# Which edits help a small helical binder hold anthranilate synthase?

Target, anthranilate synthase (possibly one domain of it): MEKPTVRVLFIDNFDSFTYNLVDEFAKRHCPTKVYRADTPLEELKKAAQEFGAQLLVLSPGPGNPDTAGVTLSAIDAFKGQLPILGVCLGHQAIVQYFGGVISHAPEVMHGKPSRITHNGRGLFEGLENPLQVGRYHSLAAVKMPDCLETTAEFEGIIMGANHKTLPIYGVQFHPESILTPTGGRIIENMLAIASAFKQNQ

Starting binder, 72 residues: DEEEKIFELIERLNDVYMEAYNTAQRYLPEEKVQKVVKELSEYKDEIKKNPEEFYNYDVPKEKIEEIVKKYQ

Co-folded model of the target and the binder:
Amino acid sequence: MEKPTVRVLFIDNFDSFTYNLVDEFAKRHCPTKVYRADTPLEELKKAAQEFGAQLLVLSPGPGNPDTAGVTLSAIDAFKGQLPILGVCLGHQAIVQYFGGVISHAPEVMHGKPSRITHNGRGLFEGLENPLQVGRYHSLAAVKMPDCLETTAEFEGIIMGANHKTLPIYGVQFHPESILTPTGGRIIENMLAIASAFKQNQ
Amino acid sequence: DEEEKIFELIERLNDVYMEAYNTAQRYLPEEKVQKVVKELSEYKDEIKKNPEEFYNYDVPKEKIEEIVKKYQ
């Protein structure tokens, strides 16, 4: 199946797997541009405009949303302007930005698979349910704000969320992980969403 | 022990790949950046097939750097 070409801008939170995430988009012929989370917001905004960004991806990383550099500010600046995908830490930043609460997960996961249940829409369109995903996190969303809906879970732990009206999506797990065998389909679903958003602008 | 080696390889490769990508992004026109990215992806697939052949730091790092230099 031919995949849409989307120009993808990444905020890198200094994650050990950032290139794996970038590569998932690059192998699907997406032009990519990566900025570290310590990039000043105004520089990032200029870069996005000059690059012609069509999707913003918020990478995994250590710490929590308050220590994720420009990530929260970028959500504020770009919400409603272009689609946003948050992975792990990036997902947590989305939840926190919109008024949710991030706290310690019941168990710390160090690269272990889980079989999550999901809603079969958006990022999860056409995927099997339950779905095997790789997890590496000590924090998770424990309270969701009204403007976000939970799209996936595992044993009561929120594994995915999206905004009810804006093209903003998050997953707590790692679609780029070898422990997520069909993670590429999640990437393709995100690209389809981003392509559709551009056509309506 | 074996798990520890694989983890160290993944972390080392990520740092080397990201530095190569960032170098290309900083100094090359977008068209060449995409060619670098394609070659980096192909080499990554090669490493995944036989990771034990790449536990030596210098071999994978030098090749990755050569990919970027090819387009400078």

The enzyme helps make anthranilate, a precursor of tryptophan. The binder's first helix lies against the target's loop D15 to F17, the start of the helix that follows (T18 to K27) and the strand T32 to V34. In the starting model, binder I10 and N14 meet target F17, M18 and Y17 meet Y19, and Y21 reaches T32 and V34. On the second helix, S41 and K44 face D23. The site is mixed: greasy and aromatic patches sit beside charged side chains and exposed backbone.

The structures and binding outcomes described here all come from a structure prediction model; none were measured. Each round edits the template, meaning the best design so far.

## Round 1: I to D at position 10, M to S at position 18

Problem: Both positions are on the first helix. I10 rests against target F17, and M18 covers T18 and Y19. What happens when both greasy side chains become small and polar?

Solution: The edited design is inferior by the score, and the template stays. The model offers no pose reliable enough to show new contacts. A likely reason is lost greasy contact, but the pair can't say which edit matters more.

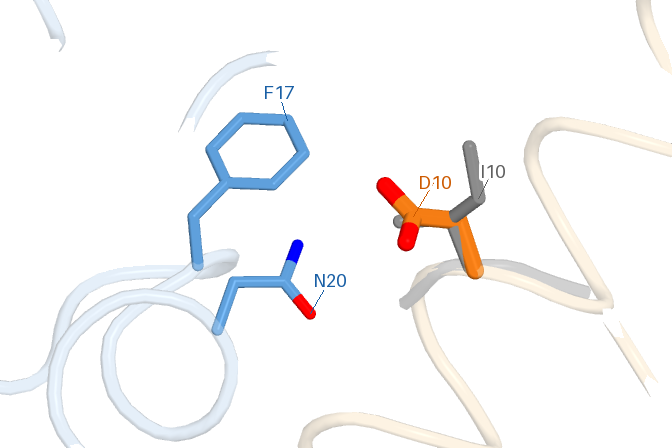
Close-up of I to D at position 10, laid onto the earlier design's pose, with target F17 and N20; old side chain gray, new one orange, target residues blue. Only one of the repeated predictions is pictured each time, with dashes for its possible hydrogen bonds; the description keeps to bonds found in a majority of the models.

## Round 2: I to L at position 6, M to S at position 18

Problem: I6 has no steady contact with the target, while M18 again covers target T18 and Y19. Does a gentle swap at 6 make the serine at 18 tolerable?

Solution: No: the modelled interaction gets far weaker, and neither edit is kept. With no trustworthy pose, the contacts can't explain the size of the drop. Serine's small side chain offers little to cover Y19, which may contribute.

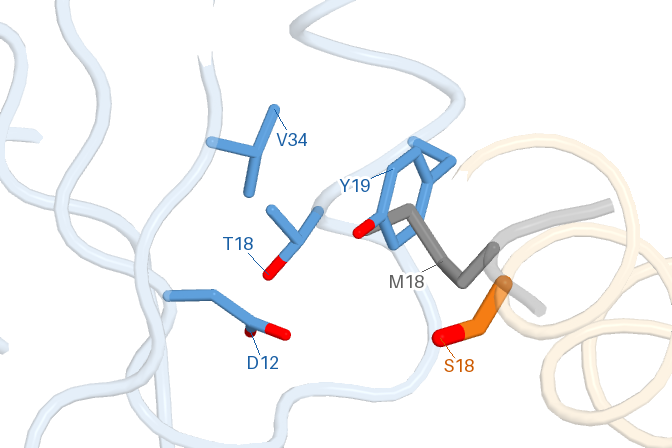
Close-up of M to S at position 18, with target D12, T18, Y19 and V34.

## Round 3: I to D at position 10, M to S at position 18, E to D at position 30

Problem: The first two edits return, joined by one on the second helix. There E30 forms a salt bridge with target R7, and aspartate keeps the charge on a shorter side chain. Is the trio any better than the template?

Solution: It is inferior by the score, so the template is unchanged. Again no dependable pose emerges, and the fate of the R7 salt bridge is unknown. Loss of M18's greasy surface remains a plausible shared cause, though not an isolated one.

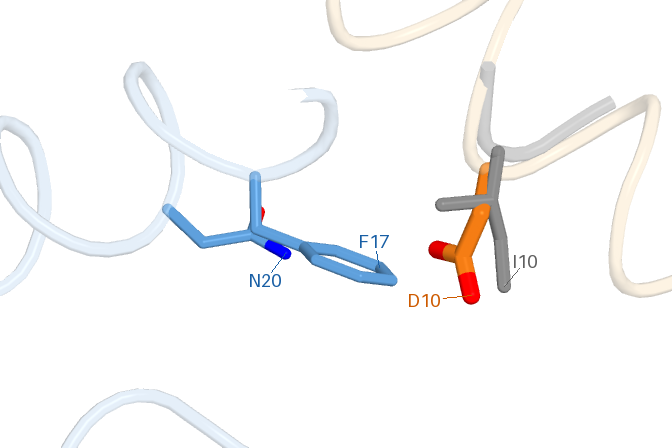
Close-up of I to D at position 10, laid onto the earlier design's pose, with target F17 and N20.

## Round 4: Y to F at position 21, S to K at position 41

Problem: Y21, late in the first helix, hydrogen-bonds to T32 through both its side chain and that residue's backbone, and it packs against T32 and V34. S41, on the second helix, hydrogen-bonds to D23. Can phenylalanine and lysine take over?

Solution: By the score this version is far inferior, and the template holds. The model gives no firm placement for either new side chain. Phenylalanine lacks the hydroxyl of tyrosine, so lost hydrogen bonding at T32 may be part of the cost.

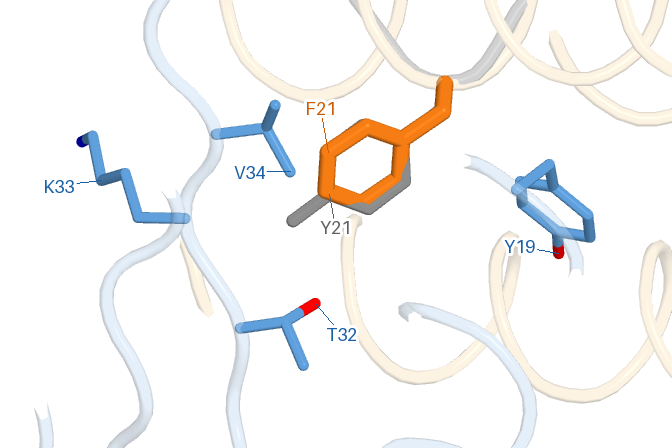
Close-up of Y to F at position 21, laid onto the earlier design's pose, with target Y19, T32, K33 and V34.

## Round 5: E to V at position 11, Y to R at position 21, V to Y at position 37

Problem: E11 packs against target S16, Y21 holds T32 and V34 as before, and V37 on the second helix touches A26. How does the interface take a greasy residue, a charged one and a bulky one together?

Solution: Badly, according to the model: the predicted interaction gets far weaker, and all three edits are dropped. The pose is too uncertain to read. Arginine places a positive charge near target K33, a possible source of repulsion, but blame can't be divided among the three.

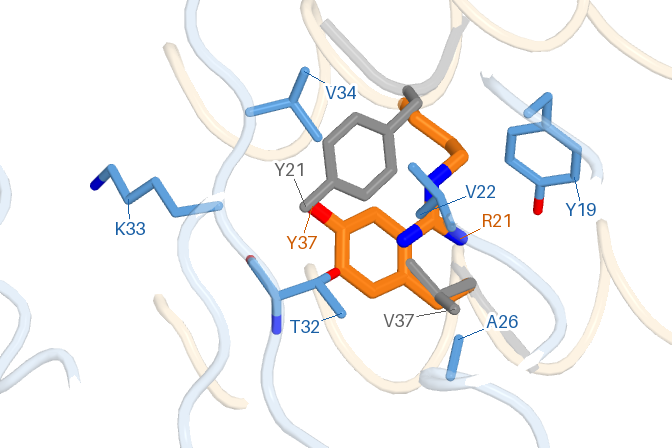
Close-up of Y to R at position 21 and V to Y at position 37, laid onto the earlier design's pose, with target Y19, V22, A26, T32, K33 and V34.

## Round 6: I to D at position 10, E to D at position 30, V to I at position 59

Problem: The template still has I10 against target F17 and E30 paired with R7. V59, in a loop, touches nothing steadily. M18 is left alone this time. Does aspartate at 10 fare differently?

Solution: This design is superior by the score and becomes the template, carrying D10, D30 and I59 forward. The pose shifts. D10 now packs on F17, S177 and I178, and its side chain hydrogen-bonds to Y136, S177 and the backbone of I178; its own backbone bonds to N20. E3 gains K112, and I6 gains I178 and L179, while some contacts of N14, M18 and Y21 are lost. D30 and I59 make no steady contact. Aspartate can form side-chain hydrogen bonds that isoleucine can't, which probably helps, though three edits share the gain.

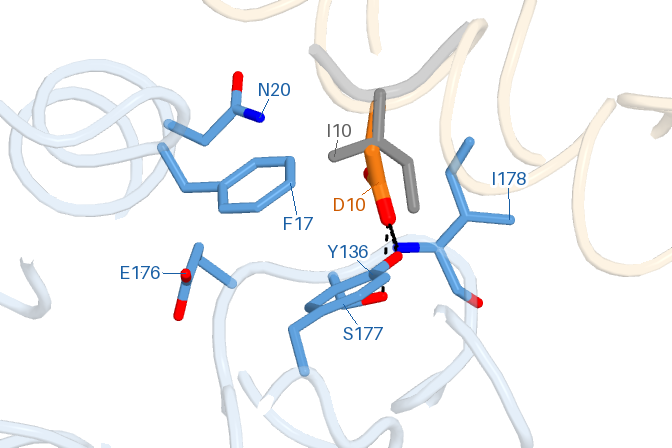
Close-up of I to D at position 10, the old binder laid onto the new pose, with target F17, N20, Y136, E176, S177 and I178.

## Round 7: L to W at position 9, D to Y at position 45

Problem: In the new template, L9 on the first helix packs against target I178, and D45 on the second forms a salt bridge with K27. Would two large aromatic residues grip better?

Solution: The modelled interaction gets far weaker, and the template survives. No credible pose is available. Tyrosine has no negative charge to pair with K27, a likely part of the loss, while tryptophan's effect stays unseparated.

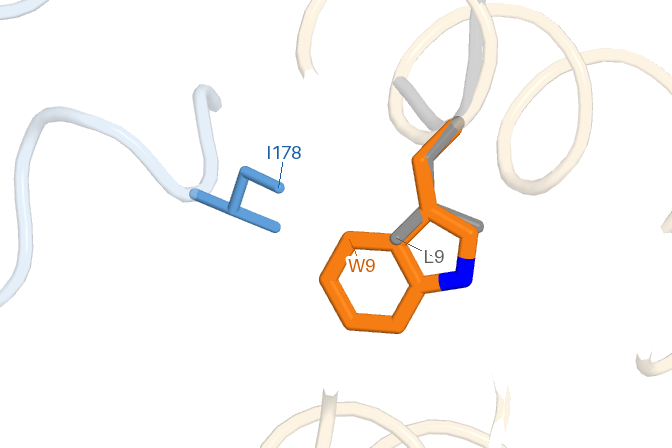
Close-up of L to W at position 9, with target I178.

## Round 8: I to Y at position 6, F to Y at position 7, K to H at position 48

Problem: I6 packs on target I178 and L179, and F7 on F17 and Y136. K48, on the second helix, pairs with E24 and touches I178, though it also sits near the like-charged K27. Do two tyrosines and a histidine improve matters?

Solution: They don't; the result is inferior by the score and is set aside. Both tyrosines keep the old packing, and H48 keeps I178 but loses the E24 salt bridge. D10 also loses its hydrogen bonds to Y136 and S177. Histidine is often uncharged, so a weaker pull on E24 is a reasonable inference.

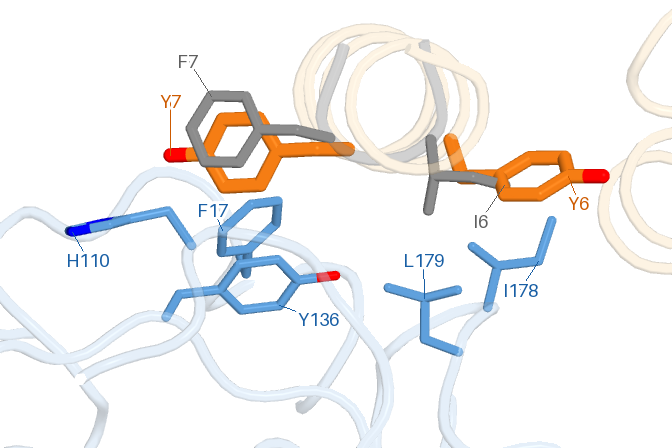
Close-up of F to Y at position 7 and I to Y at position 6, with target F17, H110, Y136, I178 and L179.

## Round 9: D to S at position 10, Y to F at position 17

Problem: D10 is the hub of hydrogen bonds reaching target N20, Y136, S177 and I178. Y17, further along the first helix, packs on Y19 and D23. Can serine, also polar but shorter and uncharged, do the aspartate's work?

Solution: The pair is inferior by the score, leaving D10 and Y17 in place. S10 keeps only its packing on target F17, and the new phenylalanine keeps Y19 but not D23. Binder I6, L9 and L13 lose contacts with the I178 and L179 loop, despite a new salt bridge from D30 to K33. Serine's shorter reach is one likely cause.

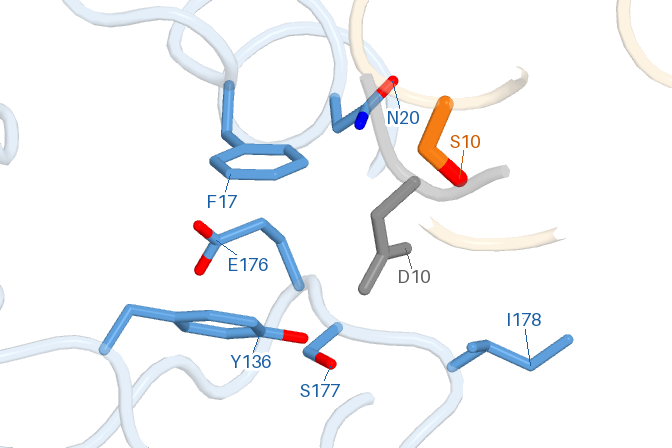
Close-up of D to S at position 10, with target F17, N20, Y136, E176, S177 and I178.

## Round 10: F to Y at position 7, Y to F at position 17

Problem: These edits move one hydroxyl onto position 7 and take another off position 17. F7 packs on target F17 and Y136; Y17 packs on Y19 and D23. Is the exchange neutral?

Solution: Not by this prediction: the interaction gets weaker, and the template stays. Yet Y7 keeps its partners and adds H110, and the residue at 17 keeps both of its own. The contacts don't explain the loss.

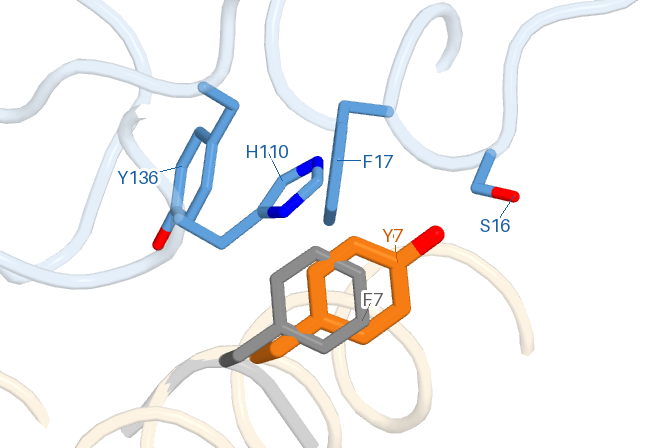
Close-up of F to Y at position 7, with target S16, F17, H110 and Y136.

## Round 11: F to Y at position 7, L to Q at position 9

Problem: Tyrosine at 7 is tried again, now beside a polar glutamine at 9, where L9 packs on target I178. Does that spot accept polarity?

Solution: The design is far inferior by the score, and neither edit carries on. The model finds no convincing pose. Glutamine is a poorer match than leucine for greasy I178, a probable contributor.

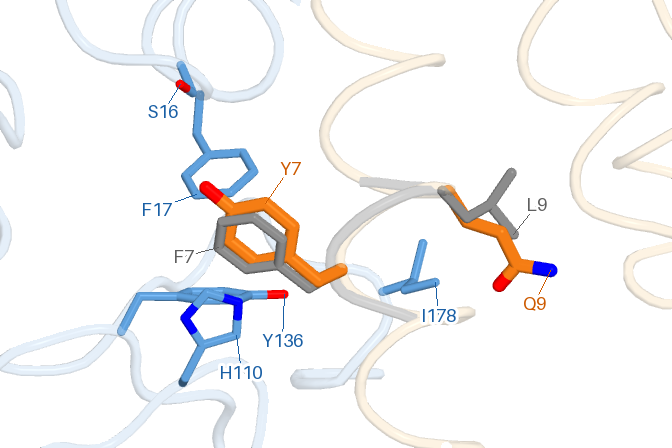
Close-up of F to Y at position 7 and L to Q at position 9, with target S16, F17, H110, Y136 and I178.

## Round 12: E to A at position 3, E to D at position 11, K to R at position 44

Problem: E3, near the start of the first helix, packs on target G111 and K112, and E11 packs on F17. On the second helix, K44 hydrogen-bonds to N20 and pairs with D23. What do two trims and a larger positive side chain do?

Solution: Together they make the modelled interaction weaker, so all are discarded. R44 actually gains partners: a salt bridge with E24 and a hydrogen bond to the backbone of E176, though it sits close to K27. D11 trades packing on F17 for a hydrogen bond to S16, and A3 has only faint contact left. Alanine can't offer K112 a negative charge, which may outweigh the gains at 44.

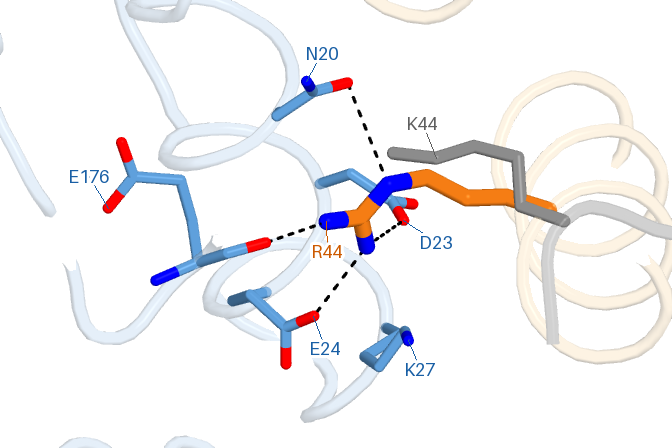
Close-up of K to R at position 44, with target N20, D23, E24, K27 and E176.

## Round 13: F to Y at position 7, E to Q at position 11, D to W at position 45

Problem: F7 and E11 both pack on target F17, and D45 forms its salt bridge with K27. Can richer contact on the first helix pay for a tryptophan on the second?

Solution: By the score the answer is a far inferior design, and the template remains. Y7 adds H110, and Q11 gains a hydrogen bond and packing at S16, but W45 touches nothing steadily. Losing the charge opposite K27 is the likeliest visible cost.

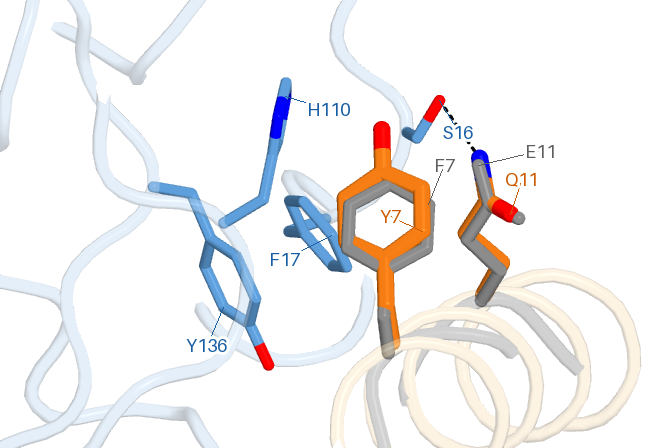
Close-up of F to Y at position 7 and E to Q at position 11, with target S16, F17, H110 and Y136.

## Round 14: Y to L at position 21, Q to E at position 25

Problem: In this template Y21 packs on target Y19 and V22 and hydrogen-bonds to T32. Q25, one turn on, has no steady contact. Is a plain greasy residue at 21 enough?

Solution: The edited design is superior by the score, so L21 and E25 enter the template. That is surprising, since L21 keeps only Y19, E25 touches nothing steadily, and S41 loses its packing on K27. The contacts don't account for the gain.

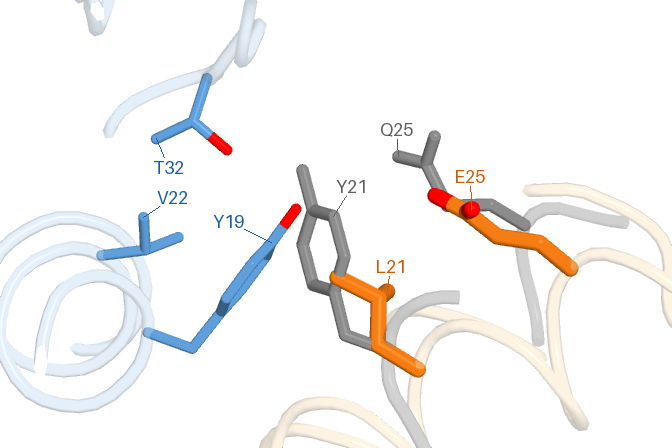
Close-up of Y to L at position 21 and Q to E at position 25, with target Y19, V22 and T32.

## Round 15: L to Y at position 21, V to L at position 37

Problem: Position 21 now goes back to tyrosine, with E25 still in place. L21 packs only on target Y19, and V37, on the second helix, has no steady contact. Does undoing the earlier edit undo its benefit?

Solution: No, the modelled interaction gets stronger again, and Y21 and L37 join the template. Y21 packs on Y19, V22 and V34 and hydrogen-bonds to T32, side chain and backbone alike. K44 also gains packing on D23, while L37 touches nothing steadily. Tyrosine's mix of aromatic ring and hydroxyl plausibly helps, but L37 arrived with it.

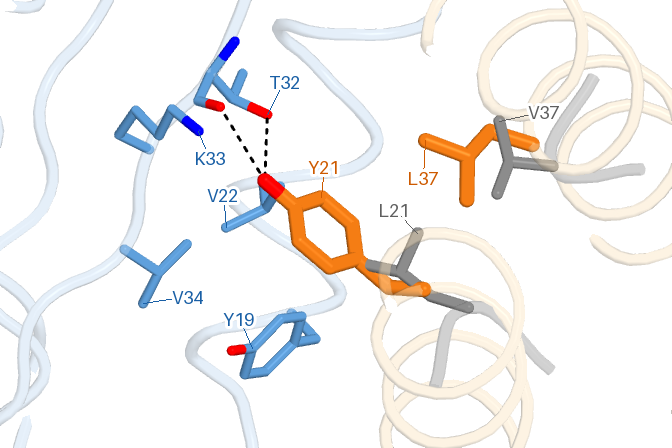
Close-up of L to Y at position 21 and V to L at position 37, with target Y19, V22, T32, K33 and V34.

## Round 16: K to R at position 38, D to S at position 45

Problem: K38 has no steady partner, and D45 holds its salt bridge with target K27. Can serine stand in for the aspartate?

Solution: The result is far inferior by the score, and the template is kept. R38 finds a hydrogen bond to H29 and K48 gains packing on I178, but S45 hardly meets K27. Serine carries no charge, so the lost salt bridge is the likely reason.

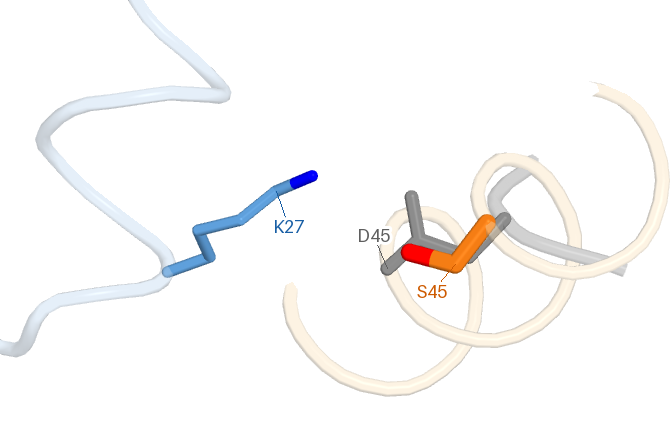
Close-up of D to S at position 45, with target K27.

## The best design

The template from round 15 is the overall best, and it is predicted to bind far better than the start. It differs by D10, E25, D30, L37 and I59; position 21 is tyrosine again.

Best binder: DEEEKIFELDERLNDVYMEAYNTAERYLPDEKVQKVLKELSEYKDEIKKNPEEFYNYDIPKEKIEEIVKKYQ

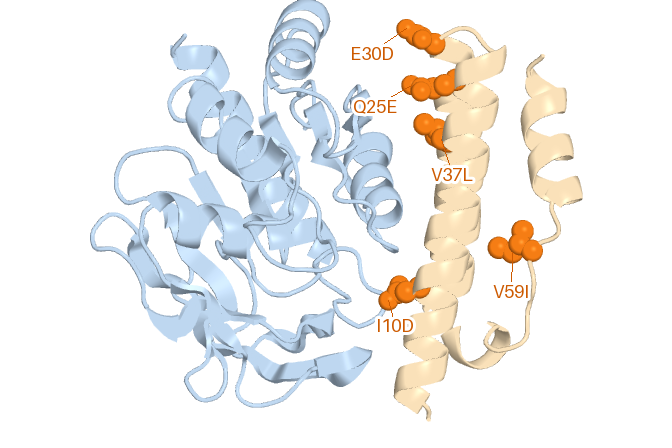
The whole complex, target pale blue and binder pale orange, with side chains that differ from the start as orange spheres.

## What this target wants from a binder

The predictions favor a first helix that alternates greasy and polar contact. Near I178 and L179, they favor greasy I6, L9 and L13; tryptophan and glutamine at 9 both came with large losses, always in company. At 10, aspartate suits the polar group of N20, Y136 and S177. It succeeded only in designs that kept M18, and serine at 18 lost every time, though never alone.

F7 is best left as it is, since tyrosine there appeared only in losing designs, even with its packing intact. N14 is worth keeping for its hydrogen bonds to the backbone from S16 to N20. Tyrosine at 17 is the safer choice. At 21 tyrosine makes the fullest contacts, but leucine also appeared in an improvement, so that preference is tentative.

On the second helix, charge matters most. D45 should stay negative opposite K27: tyrosine, tryptophan and serine all accompanied large losses. K44 suits D23, and K48 suits E24. A binder should avoid giving up these charge pairs for bulk, and avoid judging an edit by contact alone, because some losing designs gained contacts and one improvement lost them.